# Fitting a nanobody to ribosomal protein eS24

How can one binder cover exposed hydrophobic side chains while satisfying the charges beside them? This site poses that problem, with leucines, methionine and phenylalanine lying among glutamates and arginines. It belongs to small ribosomal subunit protein eS24 from an unclassified Candidatus Bathyarchaeota archaeon.

Target sequence: MELKHVTYRYNPLLERKEVYFEIDHSDVGSTPKRAEVRKLLAEHFGVEVGKVIVRKIETTTGTMVTRGEAHIYDSVEMAMFVEPDYILKRNQVITEEGEKAEEASEG

Starting nanobody: EVQLLESGGGEVQPGGSLRLSCAASGFSVSRYIMSWYRQAPGKQREWVSHIYPFGSTGYAESVKGRFTISRDNAKNTLYLQMSSLRAEDTAVYYCARADLIDYGYVLVWGQGTLVTVKP

Here is the predicted structure of the unmutated complex.
């Protein structure tokens, strides 16, 4: 699957990129999962996946193209401050209990 | 009732300094994203600076190094210390409180205070 038509504006008050994108998923045939979209965007912008909050993704019926919106924060802490809990849960930034998700890379 | 009352505007020579104040009532400045915006005649209102509840600050590139945002929680007052003022800083300056909503924010505005930097 491939990102297409990526555009964004920077919101200085909220310290985030507000991103619009499309994904061509004709090679895999199924709607992308939120976690996969987060990884694609993180790779595209060269940032930690933890800073990427997918707001919505929509696949047009009968197509292999998904359109979406995401917020990419300058820090995970800002994302947790600004985004409502249900969005943070969907993006696995916080657990179902509302606590910050542990990162595996801490040693 | 939420109110934001700016003061401290006036005329100043280039290179001069001013301190703007924004007296808040009906809420605590320490609990919100507080910000300064400005609007030059015939231009769109533009973001100048902000301060977060946790103390972090941000500045527009055009004012970085010259302006300092701060607050006094005991007086419930937001400040903008402006130094090395230039003609392009001439504008009405607005204090604003950002109220977070699901997909962004809405701003609660003060009345504004005029800053004029003589050419």
């Amino acid at each position: 699957m491939e990102l297409k038509h990526v555009t964004y504006r920077y919101n200085p008050l909220l310290e985030r990129k507000e991103v619009y994108f499309e994904i061509d998923h004709s090679d895999v045939g199924s709607t992308p999962k939120r976690a996969e979209v987060r990884k694609l965007l993180a790779e595209h912008f060269g940032v930690e996946v933890g800073k990427v909050i997918v707001r919505k993704i929509e696949t047009t019926t009968g197509t292999m193209v998904t359109r979406g919106e995401a917020h990419i924060y300058d820090s995970v802490e800002m994302a947790m401050f600004v985004e409502p809990d249900y969005i943070l849960k969907r993006n696995q930034v916080i657990t179902e209990e509302g606590e910050k998700a542990e990162e595996a890379s801490e040693g | 009732e939420v109110q934001l009352l700016e003061s401290g505007g006036g005329e100043v020579q280039p290179g001069g300094s001013l301190r703007l104040s924004c007296a808040a009532s009906g809420f605590s400045v320490s609990r919100y994203i507080m910000s300064w915006y400005r609007q030059a005649p015939g231009k769109q209102r533009e973001w100048v600076s902000h301060i977060y509840p946790f103390g972090s600050t941000g500045y527009a590139e055009s004012v970085k190094g010259r302006f300092t945002i701060s607050r006094d929680n005991a007086k419930n007052t937001l400040y903008l210390q402006m130094s090395s003022l230039r003609a392009e800083d001439t504008a009405v300056y607005y204090c604003a409180r950002a109220d977070l909503i699901d997909y962004g924010y809405v701003l609660v505005w003060g009345q504004g205070t005029l800053v004029t930097v003589k050419p």

All structures and binding effects here are computed estimates that await experimental confirmation. Numbering runs sequentially along each chain, without an antibody scheme. Mutations are always in the binder, and they carry forward only when a mutant beats the baseline, the best design so far.

## S35V

Binder S35, in CDR1, only grazes target L13. How does S35V alter recognition of the target?

Predicted recognition improves, and this mutant becomes the baseline. V35 packs against target L13, probably because a nonpolar branch suits leucine better than a hydroxyl does.

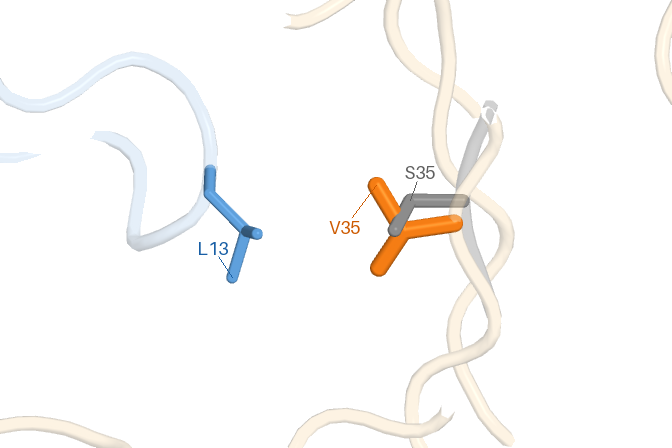
S35V beside target L13, with the old side chain gray, the new one orange and the target blue. Each close-up shows one of several predicted models, with close polar atoms joined by dashes; the discussion ignores those that don't recur across predictions.

## Y52N and L100I

In CDR2, binder Y52 hydrogen-bonds to the backbone of target L13 and touches target M78. In CDR3, L100 rests on target F81 and V82. How do Y52N and L100I alter the interaction?

The modelled interaction is enhanced, and both are kept. Binder N52 still touches target M78 and, along with binder S56, now hydrogen-bonds to target E15. I100 retains target V82 and binder F54 reaches target E77, while binder D102 leaves target Y86. Better pairing of the E15 carboxylate may explain the gain, though neither mutation is tested alone.

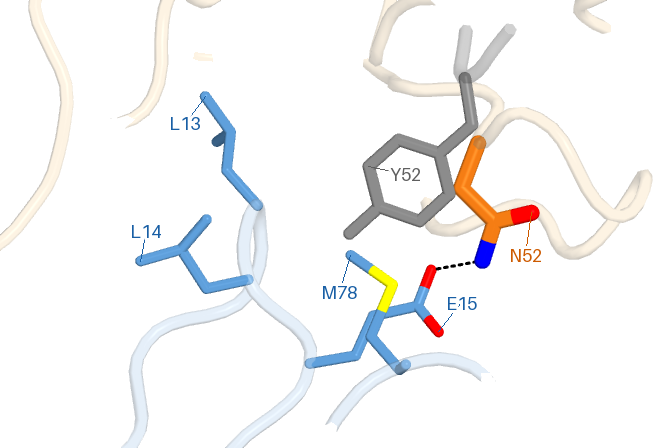
Y52N with target L13, L14, E15 and M78.

## I33W and Y105V

Binder I33 in CDR1 touches target F81, and Y105 in CDR3 covers target L13 and L14. Do I33W and Y105V make the binder less sticky?

Yes, it is predicted to be far less sticky, and the baseline stands. No reliable bound arrangement emerges, so contacts cannot explain the loss. Crowding by tryptophan is one possibility.

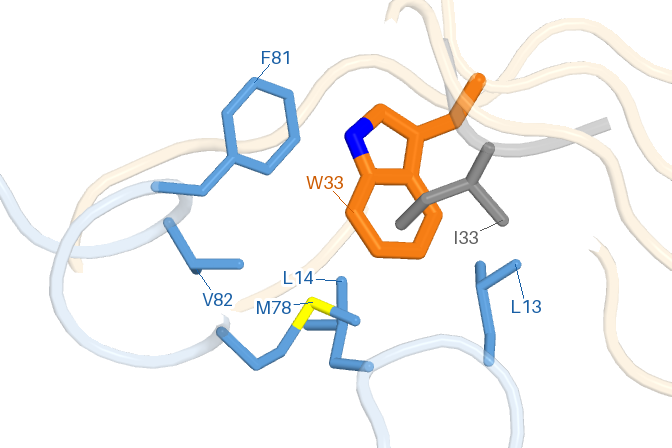
I33W with target L13, L14, M78, F81 and V82.

## Y103E and G104K

In CDR3, binder Y103 brushes target R16, and G104 brushes target L14 and R16. Is binding up, down or flat after Y103E and G104K?

Up, by prediction, and both join the baseline. E103 forms salt bridges with target R16 and R55, makes backbone hydrogen bonds to target R16 and V82, and packs against target R55, H71 and E83. Pairing with two arginines plausibly outweighs the nearby negative charge of E83 and the loss of binder D102's bridge to R55. K104 makes no lasting contact, and its contribution is unresolved.

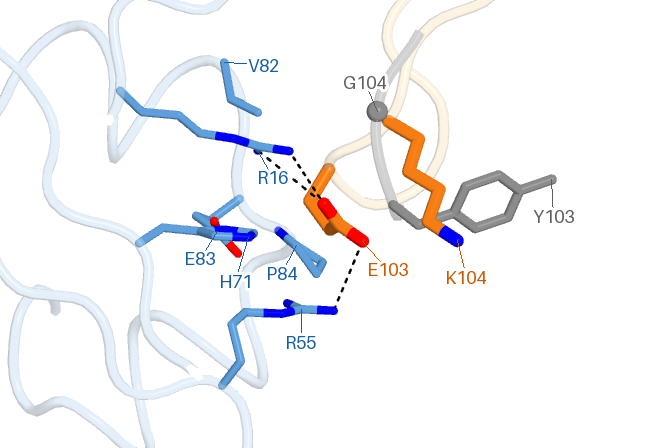
Y103E and G104K with target R16, R55, H71 and E83, the old binder overlaid on the new pose.

## I33F

Binder I33 now lies against target L13 and F81. What is the expected outcome of I33F?

Probably much weaker binding, so I33 stays. F33 keeps both contacts and adds target M78, but binder S56 loses its bond to target E15. The contacts hardly explain so large a drop; a rigid ring may fit poorly here.

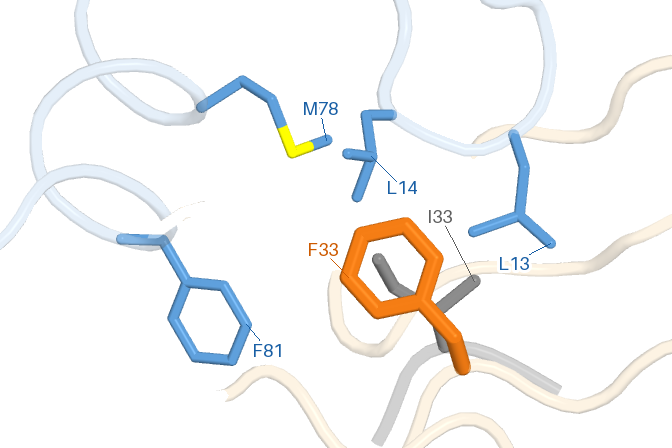
I33F with target L13, L14, M78 and F81.

## F54N and E103D

Binder F54 in CDR2 covers the target's helical E77, M78 and F81, while binder E103 bridges target R16 and R55. Where does the mutant with F54N and E103D stand?

Far behind the baseline in predicted binding. N54 has no stable contact, and the shorter D103 keeps a salt bridge only to target R55, which binder D102 also engages. Binder N52, S56 and I100 each lose a contact. Lost aromatic packing and reduced reach could both contribute.

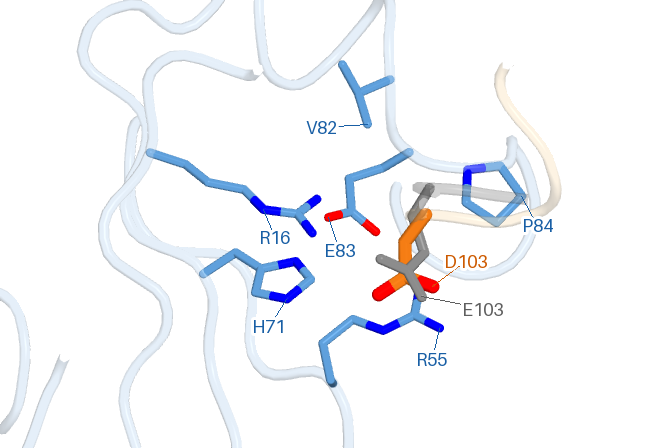
E103D with target R16, R55, H71 and E83.

## N52D and E103Y

Binder N52 hydrogen-bonds to target E15 and touches target M78, and binder E103 pairs with both target arginines. How do N52D and E103Y alter recognition?

Predicted recognition worsens sharply, and neither is kept. With no dependable pose, the reason is conjecture: aspartate may repel target E15, while tyrosine cannot form the salt bridges.

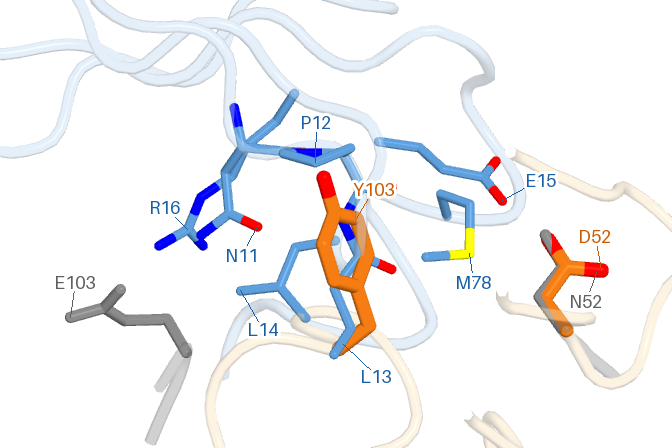
E103Y and N52D with target E15, R16 and M78, the mutant overlaid on the earlier design's pose.

## F54T and Y105V

Binder F54 sits on target E77, M78 and F81, and binder Y105 on target L13 and L14. What do F54T and Y105V do to the interaction?

The computed interaction is greatly diminished, so the baseline holds. V105 still reaches both leucines, but T54 merely skims target E77, and binder I100 and E103 lose some contacts. Uncovering the helix seems the likelier cause.

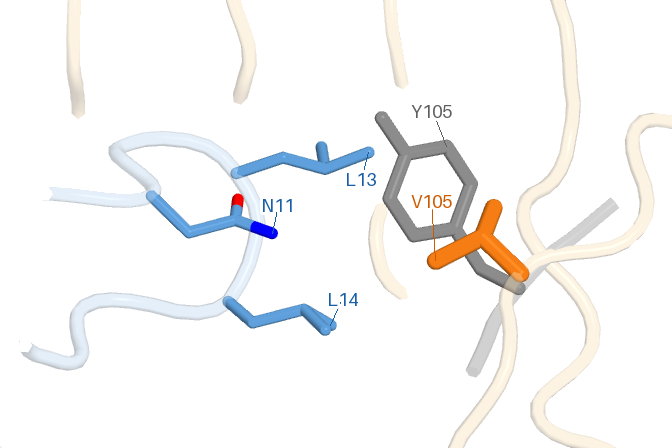
Y105V with target N11, L13 and L14.

## E103Y and L107D

Binder E103 bridges target R16 and R55, while L107, also in CDR3, grazes target L13. Is the binder less sticky with E103Y and L107D?

Yes, much less in the model, and both are dropped. Y103 instead touches target L14 and hydrogen-bonds to target E18, and D107 finds no steady partner. Binder I100 leaves target V82, and binder Y105 leaves the target leucines, suggesting that CDR3 loses its seating.

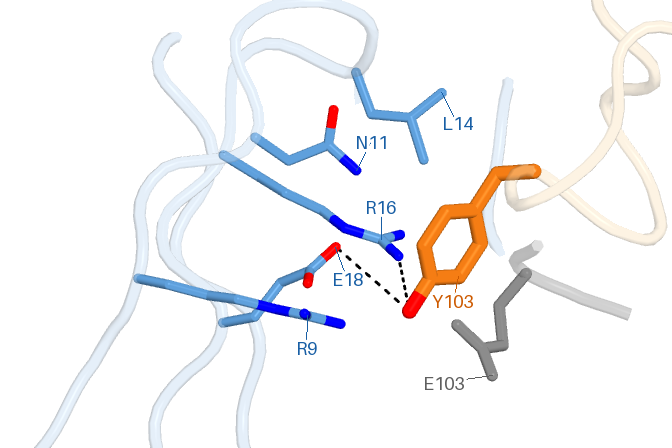
E103Y with target L14, R16 and E18, the old binder overlaid on the new pose.

## P53A and E103M

Binder P53 in CDR2 touches target F81, and binder E103 holds the target arginines. Is binding up, down or flat after P53A and E103M?

Predicted binding is far down, leaving the baseline in place. A53 loses the contact, and M103 lies against target R55 and P84 without salt bridges. Binder H50 gains a bond to the backbone of target P12, but binder I33 and S56 each lose a contact. The missing charge and proline ring may both matter.

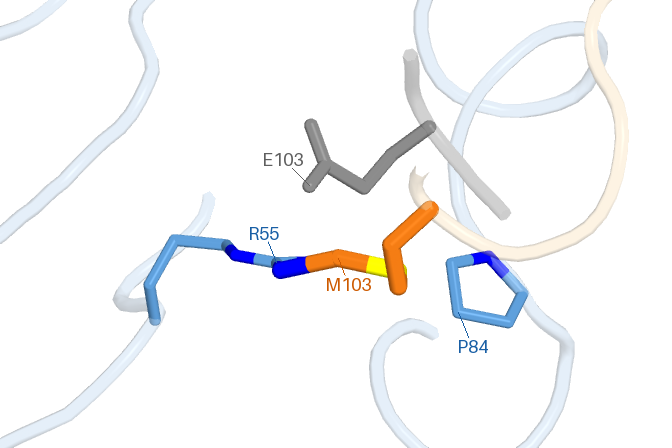
E103M with target R55 and P84, the old binder overlaid on the new pose.

## I33W

Binder I33 contacts target L13 and F81. What outcome is expected from I33W alone?

Probably greatly diminished binding, so it is set aside. W33 touches target L13, M78, F81 and V82 and hydrogen-bonds to the L13 backbone, while binder N52 loses target M78. As with phenylalanine, extra contacts accompany a worse result, suggesting too much bulk.

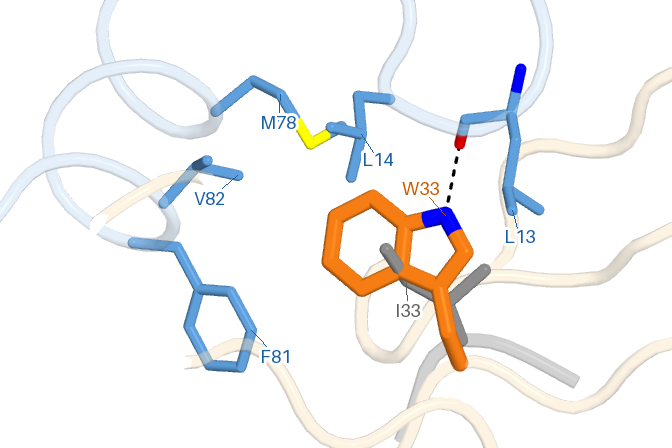
I33W with target L13, L14, M78, F81 and V82.

## F54W

Binder F54 covers target E77, M78 and F81. Where does F54W stand against the baseline?

About level in predicted binding, so F54 remains. W54 covers the same residues. Binder I33 and Y37 gain contacts as binder N52 and S56 lose them. This position seems able to accommodate either aromatic ring.

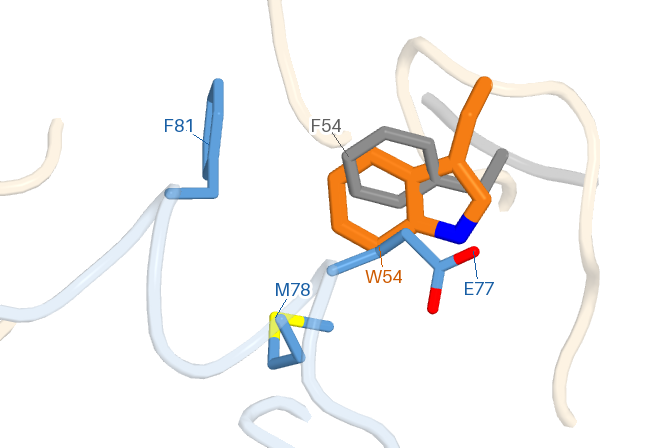
F54W with target E77, M78 and F81.

## H50E and N52Y

Binder H50 and N52, in CDR2, both hydrogen-bond to target E15, and touch target L13 and M78 respectively. How do H50E and N52Y change recognition?

Modelled recognition becomes far worse, with no trustworthy pose, and neither carries forward. The starting design docks with Y52, so repulsion between E50 and target E15 is the stronger suspect, though unproven.

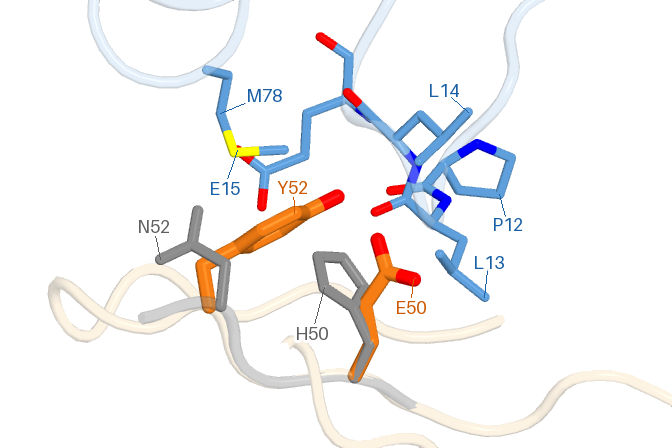
H50E and N52Y with target L13, E15 and M78, the mutant overlaid on the earlier design's pose.

## R31K and Y105S

Binder R31 in CDR1 skims target F81, and binder Y105 rests on target L13 and L14. How do R31K and Y105S affect the interaction?

They leave the predicted interaction essentially unaltered, and the baseline stays. K31 remains peripheral, S105 only brushes the leucines, and binder S56 and E103 each lose a hydrogen bond. The ring at 105 appears dispensable in this pairing.

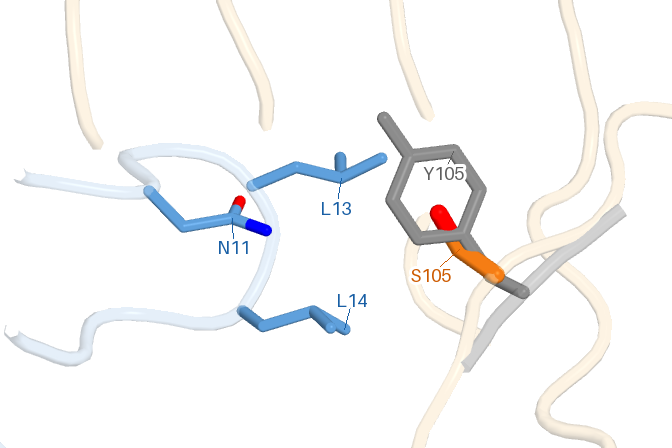
Y105S with target N11, L13 and L14.

## I33L

Binder I33 nestles against target L13 and F81. Does I33L make the binder less sticky?

No, it is predicted to be about equally sticky, and I33 is retained. L33 keeps target L13 and trades target F81 for M78, while binder S56 loses its bond to target E15. An aliphatic chain of equal size apparently fits where aromatics struggle.

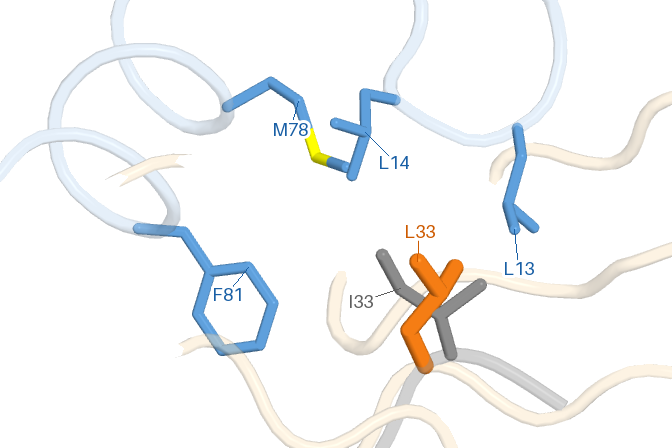
I33L with target L13, L14, M78 and F81.

## R31I and F54S

Binder R31 lightly touches target F81, and binder F54 spans target E77, M78 and F81. Is binding up, down or flat after R31I and F54S?

Down, by prediction, and neither is adopted. I31 stays marginal, S54 has no lasting contact, and binder S56 loses its bond to target E15. The loss probably reflects an uncovered helix, although no small residue is tested alone at 54.

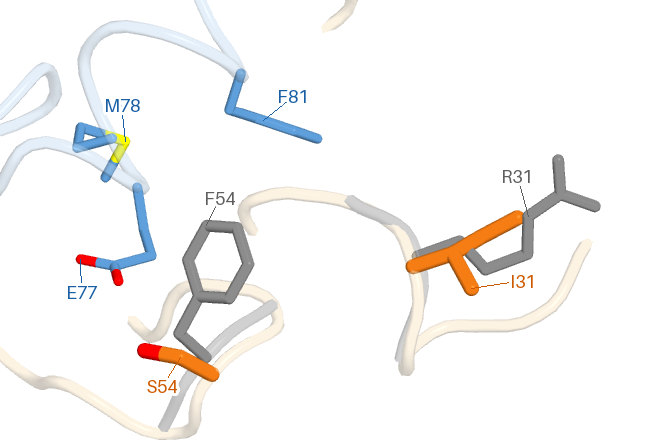
F54S and R31I with target E77, M78 and F81.

## The resulting design

The best design carries S35V, Y52N, L100I, Y103E and G104K. It is predicted to bind far better than the start, with a confidently modelled interface.

Final sequence: EVQLLESGGGEVQPGGSLRLSCAASGFSVSRYIMVWYRQAPGKQREWVSHINPFGSTGYAESVKGRFTISRDNAKNTLYLQMSSLRAEDTAVYYCARADIIDEKYVLVWGQGTLVTVKP

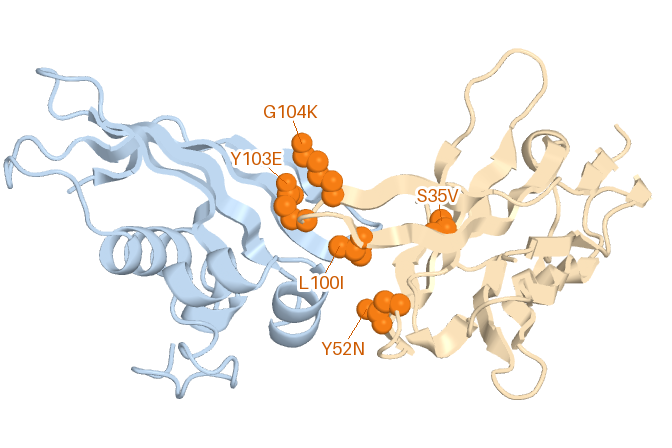
The final complex, with the target pale blue, the binder pale orange and side chains that differ from the start as orange spheres.

## What this target wants

The predictions favor a hydrophobic centre of moderate bulk: binder V35 against target L13, with isoleucine or leucine at binder position 33. They also favor phenylalanine or tryptophan at binder position 54, over target E77, M78 and F81. Binder P53 and I100 add packing on that helix, and framework W47 meets target P12.

Around this centre, they favor hydrogen-bond donors at binder positions 50, 52 and 56 for target E15, and glutamate at 103, long enough to bridge target R16 and R55. Binder positions 31 and 105 appear more forgiving.

The clearest thing to avoid is an aromatic at binder position 33. Paired mutations also argue against small polar residues at 54, acids facing target E15, and shortening or neutralising binder E103.